Fitting a minibinder to a helical patch on a bacterial acyltransferase

A tryptophan sits on the N-terminal helical stretch of a bacterial acyltransferase, with oily side chains to one side and lysines to the other. This patch is the target for a 77-residue minibinder.

Target sequence: MSIFRKIIFEFNKIYYPWKIRKTAKFYRGKLYVGGKSYVTGNTILGDNVCFNGMAISGKGEVNIGDNFHSGPGCQIITSFHNYEGNAIPYDDTFIDKDVIIGDNVWLGNNVIILGGVTIGEGAIIQAGSVVCKNIPPYAIAGGHPAISFKYRDKDHYNKLKKEERFH

Starting binder sequence: MRKVLTADEMDREVERILKEAADEYEKGKNENGEQIVKIEPSGEFEPDVNPFRITVYRKDKDGNVSATVYEYELERQ

Predicted complex (target, then binder):
């Protein structure tokens, strides 16, 4: 990496958190941005949120809880063309859908979340997944479409949560 | 110059400034014989600052330091 590319990298570690804090509807606390990330004016962020490369788009509200972490290449898409209207492949209208993400959720690399879903507290979404239906709390889910296939040990999880052992 | 920009306009301006600075840095010296020595964003100690500042520092052959300051205010939503 050239010296100047390092300068730009360090610059972006200040610029993108600043821009997100000024763009979001609300943010509660700490924000770390390890890769270029974008939010909307309808985005609500909890404390200790980490975006290593997140693109949020559309007019739906996105509510992200505390201690959220994403890998690079993640997207949350909340506005969709209406394919049930008056034109093919879609008409001039849009459908906006909200996304709710609970506390302590971890997204692997290249996860896509579609509008209208709730991802429960403590869920883990495997890399490369497309989430188009609700994910229960503590679930480990993956695939295209994403399906819950395993769960965290709830007693172990709740012990760590009570002791505030957050990364 | 301070401007009030949309989110997309802000990204474009920041990327333009950084790209032009990178191109200038690669050449070693600009038209006035100056060389870029530092690019400073608004500091991490001012997380809620508005406008956002970008300062490009250059040094000439005699060791004199000059600064070009860009200030951009993000349009409120």
């Amino acid at each position: 990496m050239s010296i100047f590319r390092k300068i730009i990298f360090e610059f972006n570690k200040i610029y993108y958190p600043w821009k997100i804090r000024k763009t979001a509807k609300f943010y509660r606390g700490k924000l770390y941005v390890g890769g270029k990330s974008y939010v909307t004016g309808n985005t609500i962020l909890g404390d200790n949120v980490c975006f290593n490369g997140m693109a949020i788009s559309g007019k739906g509200e996105v509510n992200i809880g505390d201690n959220f972490h994403s890998g690079p290449g993640c997207q949350i898409i909340t506005s969709f063309h209406n394919y049930e209207g008056n034109a093919i492949p879609y008409d001039d209208t849009f459908i906006d859908k909200d996304v709710i993400i609970g506390d302590n959720v971890w997204l692997g690399n290249n996860v896509i979340i579609l509008g209208g879903v709730t991802i429960g507290e403590g869920a883990i979404i495997q890399a490369g997944s497309v989430v188009c239906k609700n994910i229960p709390p503590y679930a480990i889910a993956g695939g295209h479409p994403a399906i819950s296939f395993k769960y965290r040990d709830k007693d172990h999880y709740n012990k760590l949560k009570k002791e505030e052992r957050f990364h | 110059m301070r401007k009030v920009l949309t989110a997309d306009e802000m990204d474009r301006e920041v990327e333009r400034i950084l790209k032009e600075a990178a191109d200038e840095y690669e050449k070693g010296k600009n038209e006035n014989g100056e060389q870029i020595v530092k690019i400073e964003p608004s500091g991490e100690f001012e997380p809620d600052v508005n406008p956002f500042r970008i300062t490009v520092y250059r040094k000439d052959k005699d060791g004199n330091v000059s600064a070009t300051v860009y200030e951009y205010e993000l349009e409120r939503q």

All structures and outcomes here are computed, and no effect on binding has been tested in the lab.

At the start, the binder's first helix lies along the target, with Met10, Val14, Leu18, Ala22 and Tyr25 following the target's ridge of Trp18, Tyr15, Phe11, Ile8 and Phe4. The binder's strands and loops add further contacts. Each candidate carries two binder mutations and is compared with the baseline, the best design so far. Its mutations are kept only if it beats that baseline.

Q: What do the loop mutations Asp48Asn and Val49Pro do?

A: Predicted binding is about the same. Asp48 hydrogen bonds to the target's Tyr27 and, through a backbone interaction, Lys22, whereas neutral Asn48 just rests against Lys22. Pro49 keeps the backbone hydrogen bond with the target's Trp18 and adds nonpolar contact there. The losses and gains may offset each other.

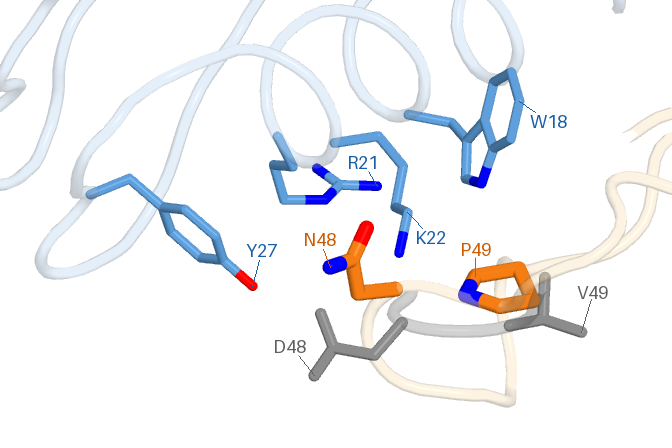
Asp48Asn and Val49Pro near the target's Trp18, Lys22 and Tyr27, with old side chains in gray, new ones in orange and target residues in blue. In every panel, a dashed line is a polar contact in that particular model; only those that persist from model to model count as bonds in the text.

Q: How about Lys19Arg with Val49Ile?

A: Predicted affinity is essentially unchanged. The binder's position 19 makes no lasting contact as either lysine or arginine. Ile49 keeps the hydrogen bond with the target's Trp18, and since this is a backbone interaction, the side chain plausibly matters little.

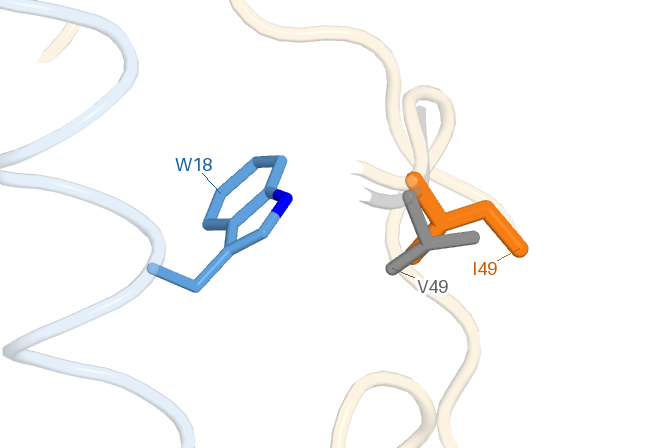
Val49Ile beside the target's Trp18.

Q: What happens with Met10Arg and Ala21Ser in the first helix?

A: Predicted binding is much weaker, and the model cannot place the binder reliably. Met10 lays a flexible, nonpolar chain against the target's Tyr15 and Trp18, so arginine would bring positive charge to an aromatic patch near the target's Lys19. That is a plausible problem, though Ala21, which grazes the target's Phe4, also turns polar.

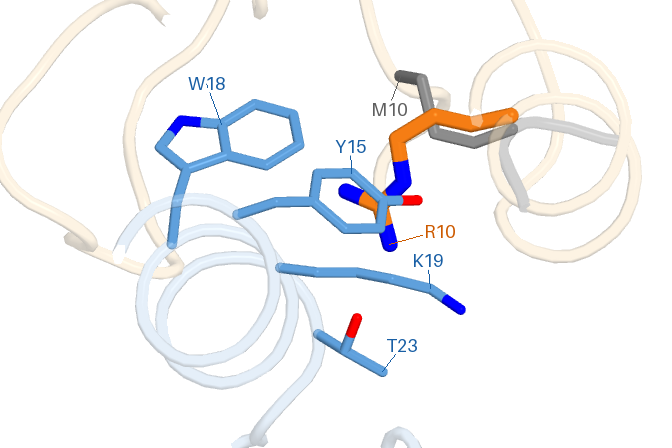
Met10Arg, overlaid on the baseline pose, near the target's Tyr15, Trp18 and Lys19.

Q: How does Asp11Phe fare alongside Tyr25Phe?

A: It underperforms badly in silico, with no dependable binding mode. Asp11 hydrogen bonds to the target's Tyr15 and forms a salt bridge with its Lys19, and a phenylalanine side chain can do neither. Tyr25, against the target's Phe4, loses only a hydroxyl, which makes position 11 the likelier cause.

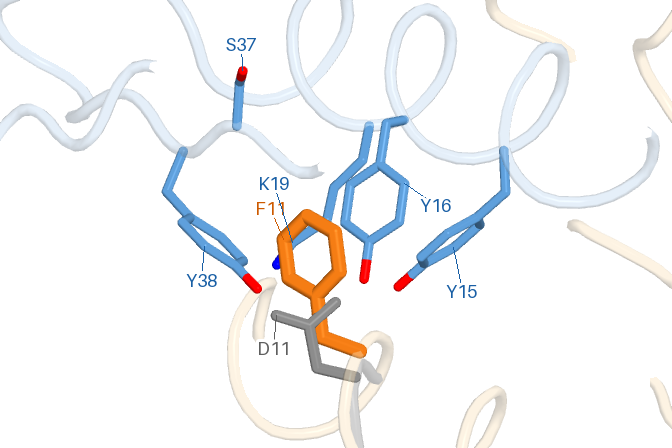
Asp11Phe, overlaid on the baseline pose, near the target's Tyr15, Lys19 and Tyr38.

Q: And if Tyr25Phe is paired with Glu15Thr?

A: Predicted affinity is lower. Phe25 still meets the target's Phe4, but short, uncharged Thr15 gives up the salt bridge that Glu15 makes with the target's Lys36. The contacts do not settle whether the cost comes from that loss, from threonine's poor fit in helices or from the missing hydroxyl at 25.

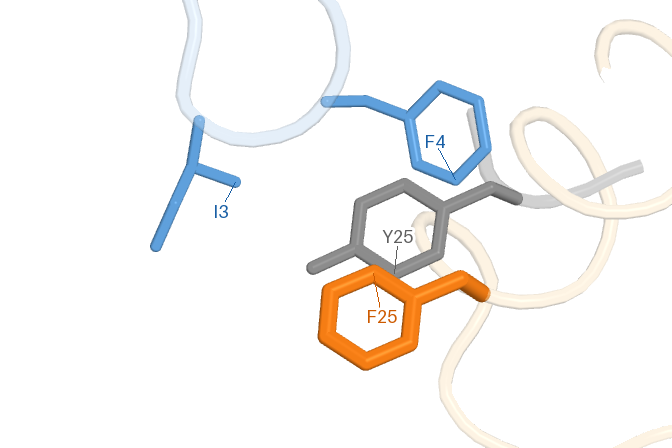
Tyr25Phe beside the target's Ile3 and Phe4.

Q: What comes of Glu15Trp and Phe52Tyr?

A: The candidate is inferior by the score. Trp15 trades the salt bridge for contact with the target's Phe4 and Ile8. On the binder's second strand, Phe52 touches the target's Phe11, Tyr15 and Trp18, and Tyr52 lets go of Phe11. A hydroxyl may be unwelcome among these rings, though either mutation could be responsible.

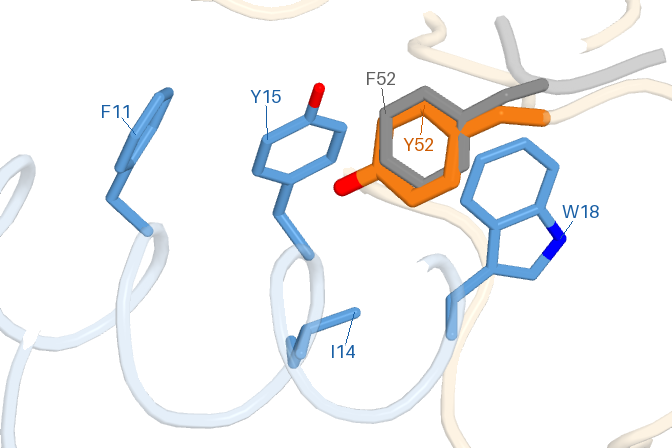
Phe52Tyr among the target's Phe11, Ile14, Tyr15 and Trp18.

Q: What is the effect of Pro41Ile with Leu74Val?

A: Predicted binding is far weaker, and the binder's placement becomes uncertain. Pro41, on the first strand, fits against the target's Phe11 and Ile14, while loop residue Leu74 reaches its Trp18. Both replacements are hydrophobic, so shape is the probable issue: isoleucine lacks proline's compact ring, and valine has less reach than leucine.

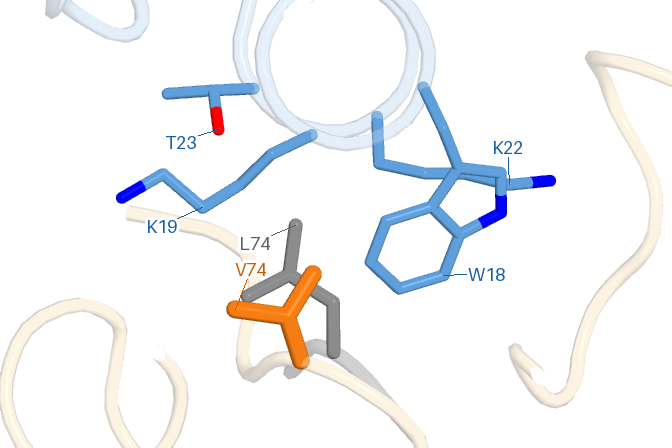
Leu74Val near the target's Trp18, Lys19 and Lys22.

Q: Where do Val14Gly and Phe52Tyr lead?

A: To much lower predicted affinity, without a trustworthy model of the complex. Val14 sits against the target's Phe11 and Tyr15. Glycine removes that side chain and tends to loosen helices, which may compound any cost of Tyr52 on the same target rings.

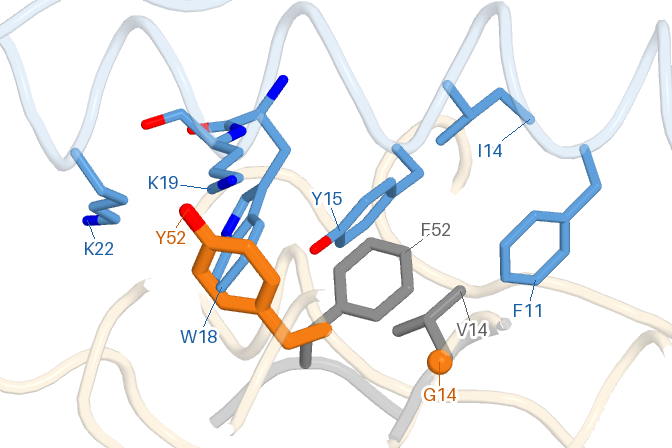
Phe52Tyr and Val14Gly, overlaid on the baseline pose, near the target's Phe11, Tyr15 and Trp18.

Q: What about Glu15Ala with Phe52Leu?

A: The candidate is level with the baseline in silico. Ala15 loses the salt bridge to the target's Lys36, and Leu52 keeps the target's Tyr15 and Trp18 but not Phe11. Neither lost contact appears essential, although a new one between the binder's Ile39 and the target's Ile7 may compensate.

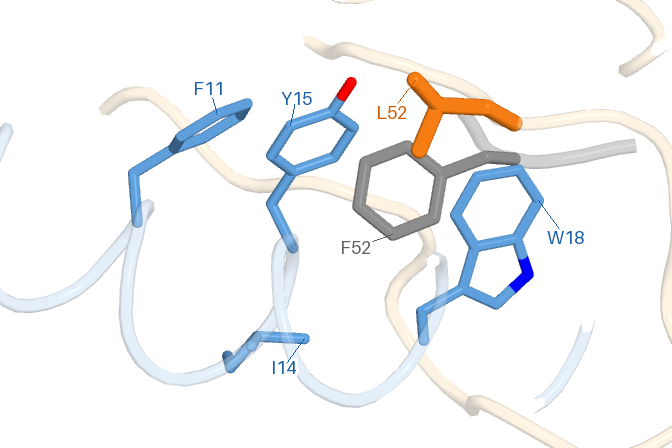
Phe52Leu among the target's Phe11, Ile14, Tyr15 and Trp18.

Q: And Glu15Arg with Phe52His?

A: This pair is far inferior by the score and yields no convincing complex. Arg15 would put a positive charge where glutamate pairs with the target's Lys36, and His52 would put a polar ring in the target's aromatic cluster. Given the previous candidate, repulsion or misplaced polarity seems a better explanation than lost contacts alone.

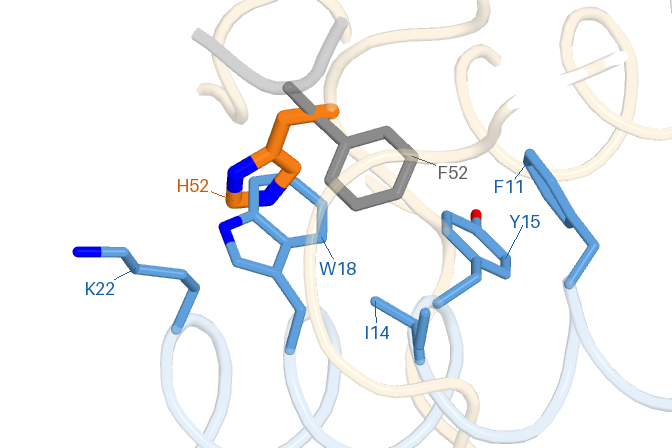
Phe52His, overlaid on the baseline pose, near the target's Phe11, Tyr15 and Trp18.

Q: How do Asp11Gln and Ala21Val perform?

A: Predicted binding is much weaker, with the binder's position left in doubt. Glutamine can hydrogen bond, but it lacks the charge that pairs Asp11 with the target's Lys19. Valine adds branched bulk to the helix near the target's Phe4. Either could contribute.

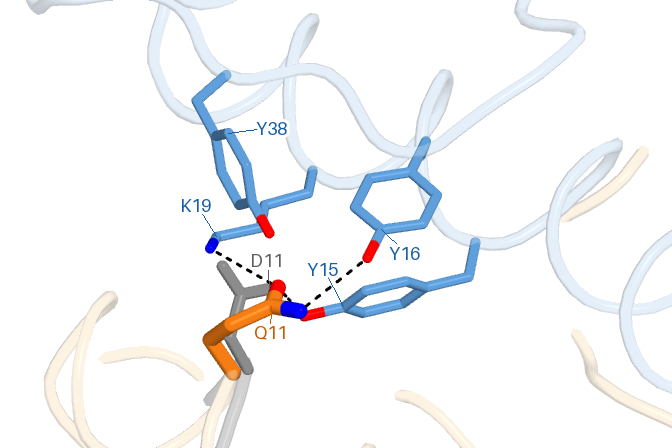
Asp11Gln near the target's Tyr15, Lys19 and Tyr38.

Q: What follows from Glu15Asp and Gly43Ile?

A: The candidate outperforms the baseline in silico. Gly43, in a loop, only skims the target's Ile14, whereas Ile43 settles against both Ile14 and Trp18. Shorter Asp15 keeps its charge but hardly reaches the target's Lys36, and the binder's Asp48 loses its hydrogen bonds. Covering more hydrophobic surface is the likely benefit, though Ile43 is not tested alone. Both mutations enter the baseline.

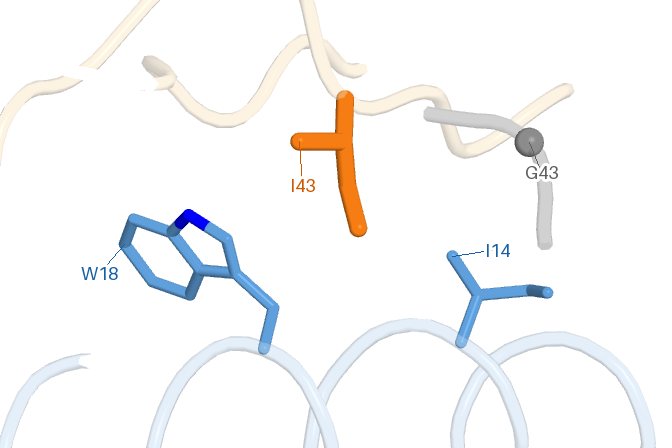
Gly43Ile beside the target's Ile14 and Trp18, with the old binder overlaid on the new pose.

Q: What do Glu26Arg and Pro41Leu do?

A: Predicted affinity is far lower, and the model finds no reliable arrangement. Glu26 has no persistent target contact, while Pro41 nestles against the target's Phe11 and Ile14. As with isoleucine earlier, a larger residue may not suit proline's spot, though the charge reversal at 26 could also matter.

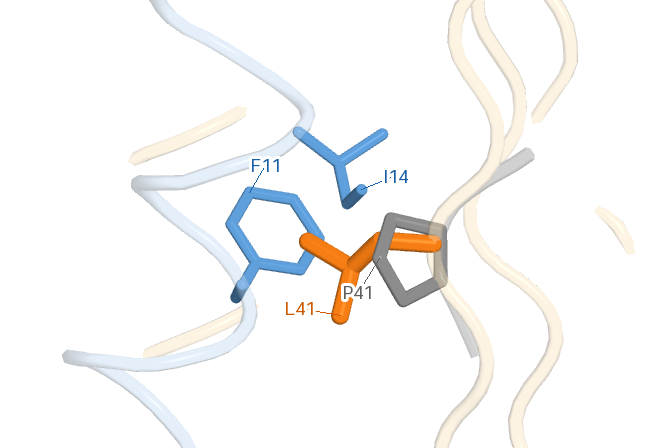
Pro41Leu, overlaid on the baseline pose, beside the target's Phe11 and Ile14.

Q: How does Asp11Glu fare with Leu74Ala?

A: It underperforms by a wide margin in silico. Glu11 keeps the salt bridge with the target's Lys19, but the longer side chain hydrogen bonds to the target's Tyr38 instead of Tyr15. Ala74 drops the contacts Leu74 makes in this baseline with the target's Trp18, Lys19 and Lys22. Keeping the charge does not rescue the pair, which suggests that reach matters at one or both positions.

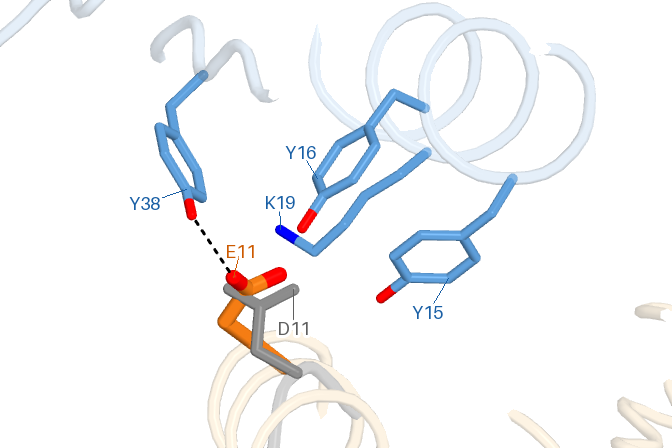
Asp11Glu among the target's Tyr15, Lys19 and Tyr38.

Q: What happens with Ala7Pro and Lys29Gly?

A: Predicted binding is stronger. In this baseline Ala7 only brushes the target's Lys19, while Pro7 has a backbone hydrogen bond with it and leans on the target's Thr23. The binder's Asn50 also gains a hydrogen bond to the target's Lys22. Proline often suits the start of a helix and may steady this one. Loop position 29 stays off the target, but an indirect effect from glycine is possible. Both mutations are carried forward.

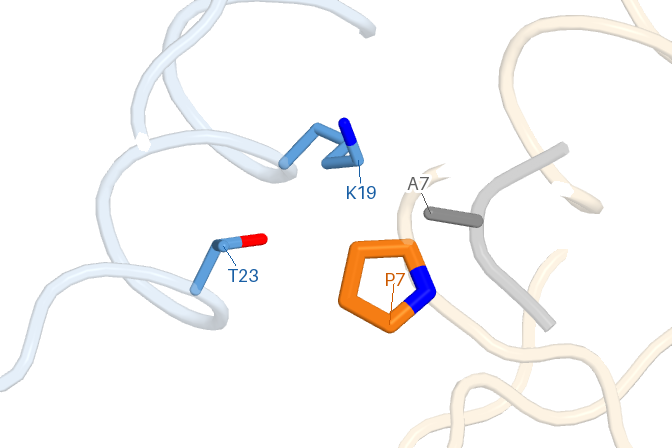
Ala7Pro beside the target's Lys19 and Thr23.

Q: What about Leu74Met and Gln77His near the binder's C-terminus?

A: Predicted affinity is lower. Met74 keeps the target's Trp18 and Lys22 and adds Lys19, but His77 loses the hydrogen bond that Gln77 makes to the backbone of the target's Thr23. The Pro7 contact with Thr23 and the Asn50 hydrogen bond go too, so a looser hold on this end of the target helix may explain the result.

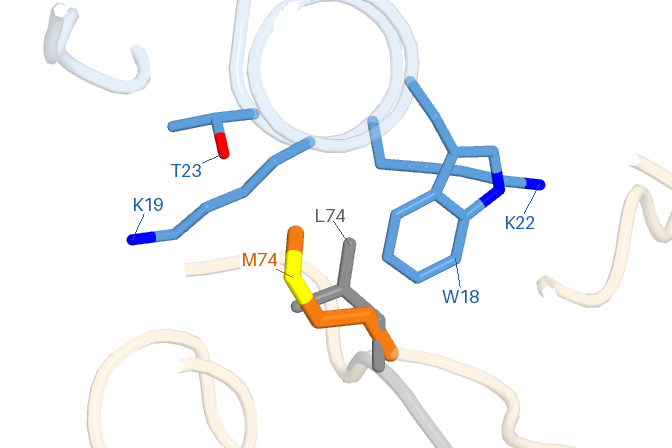
Leu74Met among the target's Trp18, Lys19, Lys22 and Thr23.

Q: What is the outcome of Ala21Leu with Ile43Met?

A: The candidate is markedly inferior by the score. Met43 retains the target's Trp18 but loses Ile14, which branched isoleucine also covers. Leu21 touches the target's Phe4, as alanine now does, and its bulk may displace the helix. Consistent with a shift, Asp15 loses a salt bridge that it makes with the target's Lys36 in this baseline.

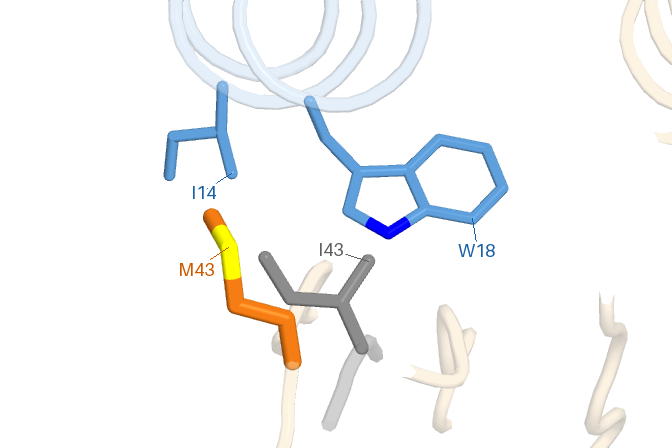
Ile43Met beside the target's Ile14 and Trp18.

Q: How do Leu18Ala and Ile36Val perform?

A: Predicted binding is much weaker. The binder's Leu18 lies against the target's Ile8 and Phe11, whereas Ala18 loses Ile8 and meets Phe4, Ile7 and Phe11. Neighboring contacts rearrange too, suggesting that the helix shifts to fill the gap. Val36, on the first strand, gives up only a faint contact with the target's Phe4, so position 18 is the stronger suspect.

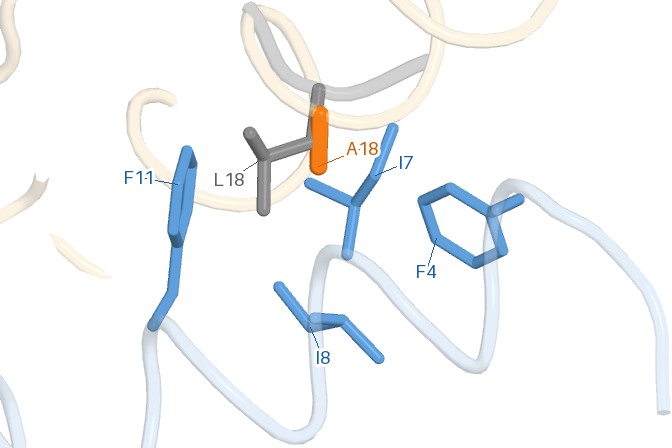
Leu18Ala near the target's Phe4, Ile7, Ile8 and Phe11, with the old binder overlaid on the new pose.

The best design overall combines Ala7Pro, Glu15Asp, Lys29Gly and Gly43Ile. Its predicted binding is much stronger than that of the starting design, and its interface is modeled with confidence.

Final binder sequence: MRKVLTPDEMDREVDRILKEAADEYEKGGNENGEQIVKIEPSIEFEPDVNPFRITVYRKDKDGNVSATVYEYELERQ

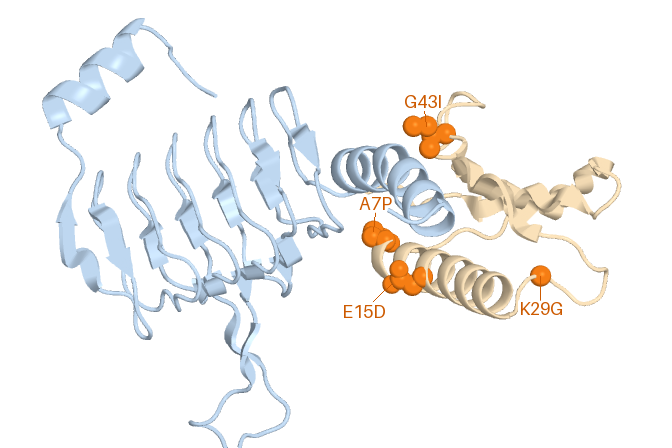
The final complex, with the target in pale blue, the binder in pale orange and side chains that differ from the start as orange spheres.

With the caution that mutations always come in pairs, the predictions favor close hydrophobic coverage of the target's helical ridge. The binder's Met10, Val14 and Leu18 cover the target's Tyr15, Phe11 and Ile8, while Ala21, Ala22 and Tyr25 surround its Phe4. From the strands and loops, compact Pro41, branched Ile43, nonpolar Phe52 and Leu74 enclose the target's Phe11, Ile14 and Trp18, supported by Ile39 and Ile54.

Around the edge, the predictions favor the binder's Asp11 against the target's Tyr15 and Lys19, Pro7 and Gln77 by its Thr23, and Asn50 by its Lys22. Aspartate suits binder position 15, although its salt bridge appears optional. They disfavor positive charge at binder positions 10 and 15, polar rings at 52, larger residues at 21 and 41, and trimmed side chains at 14, 18 and 74.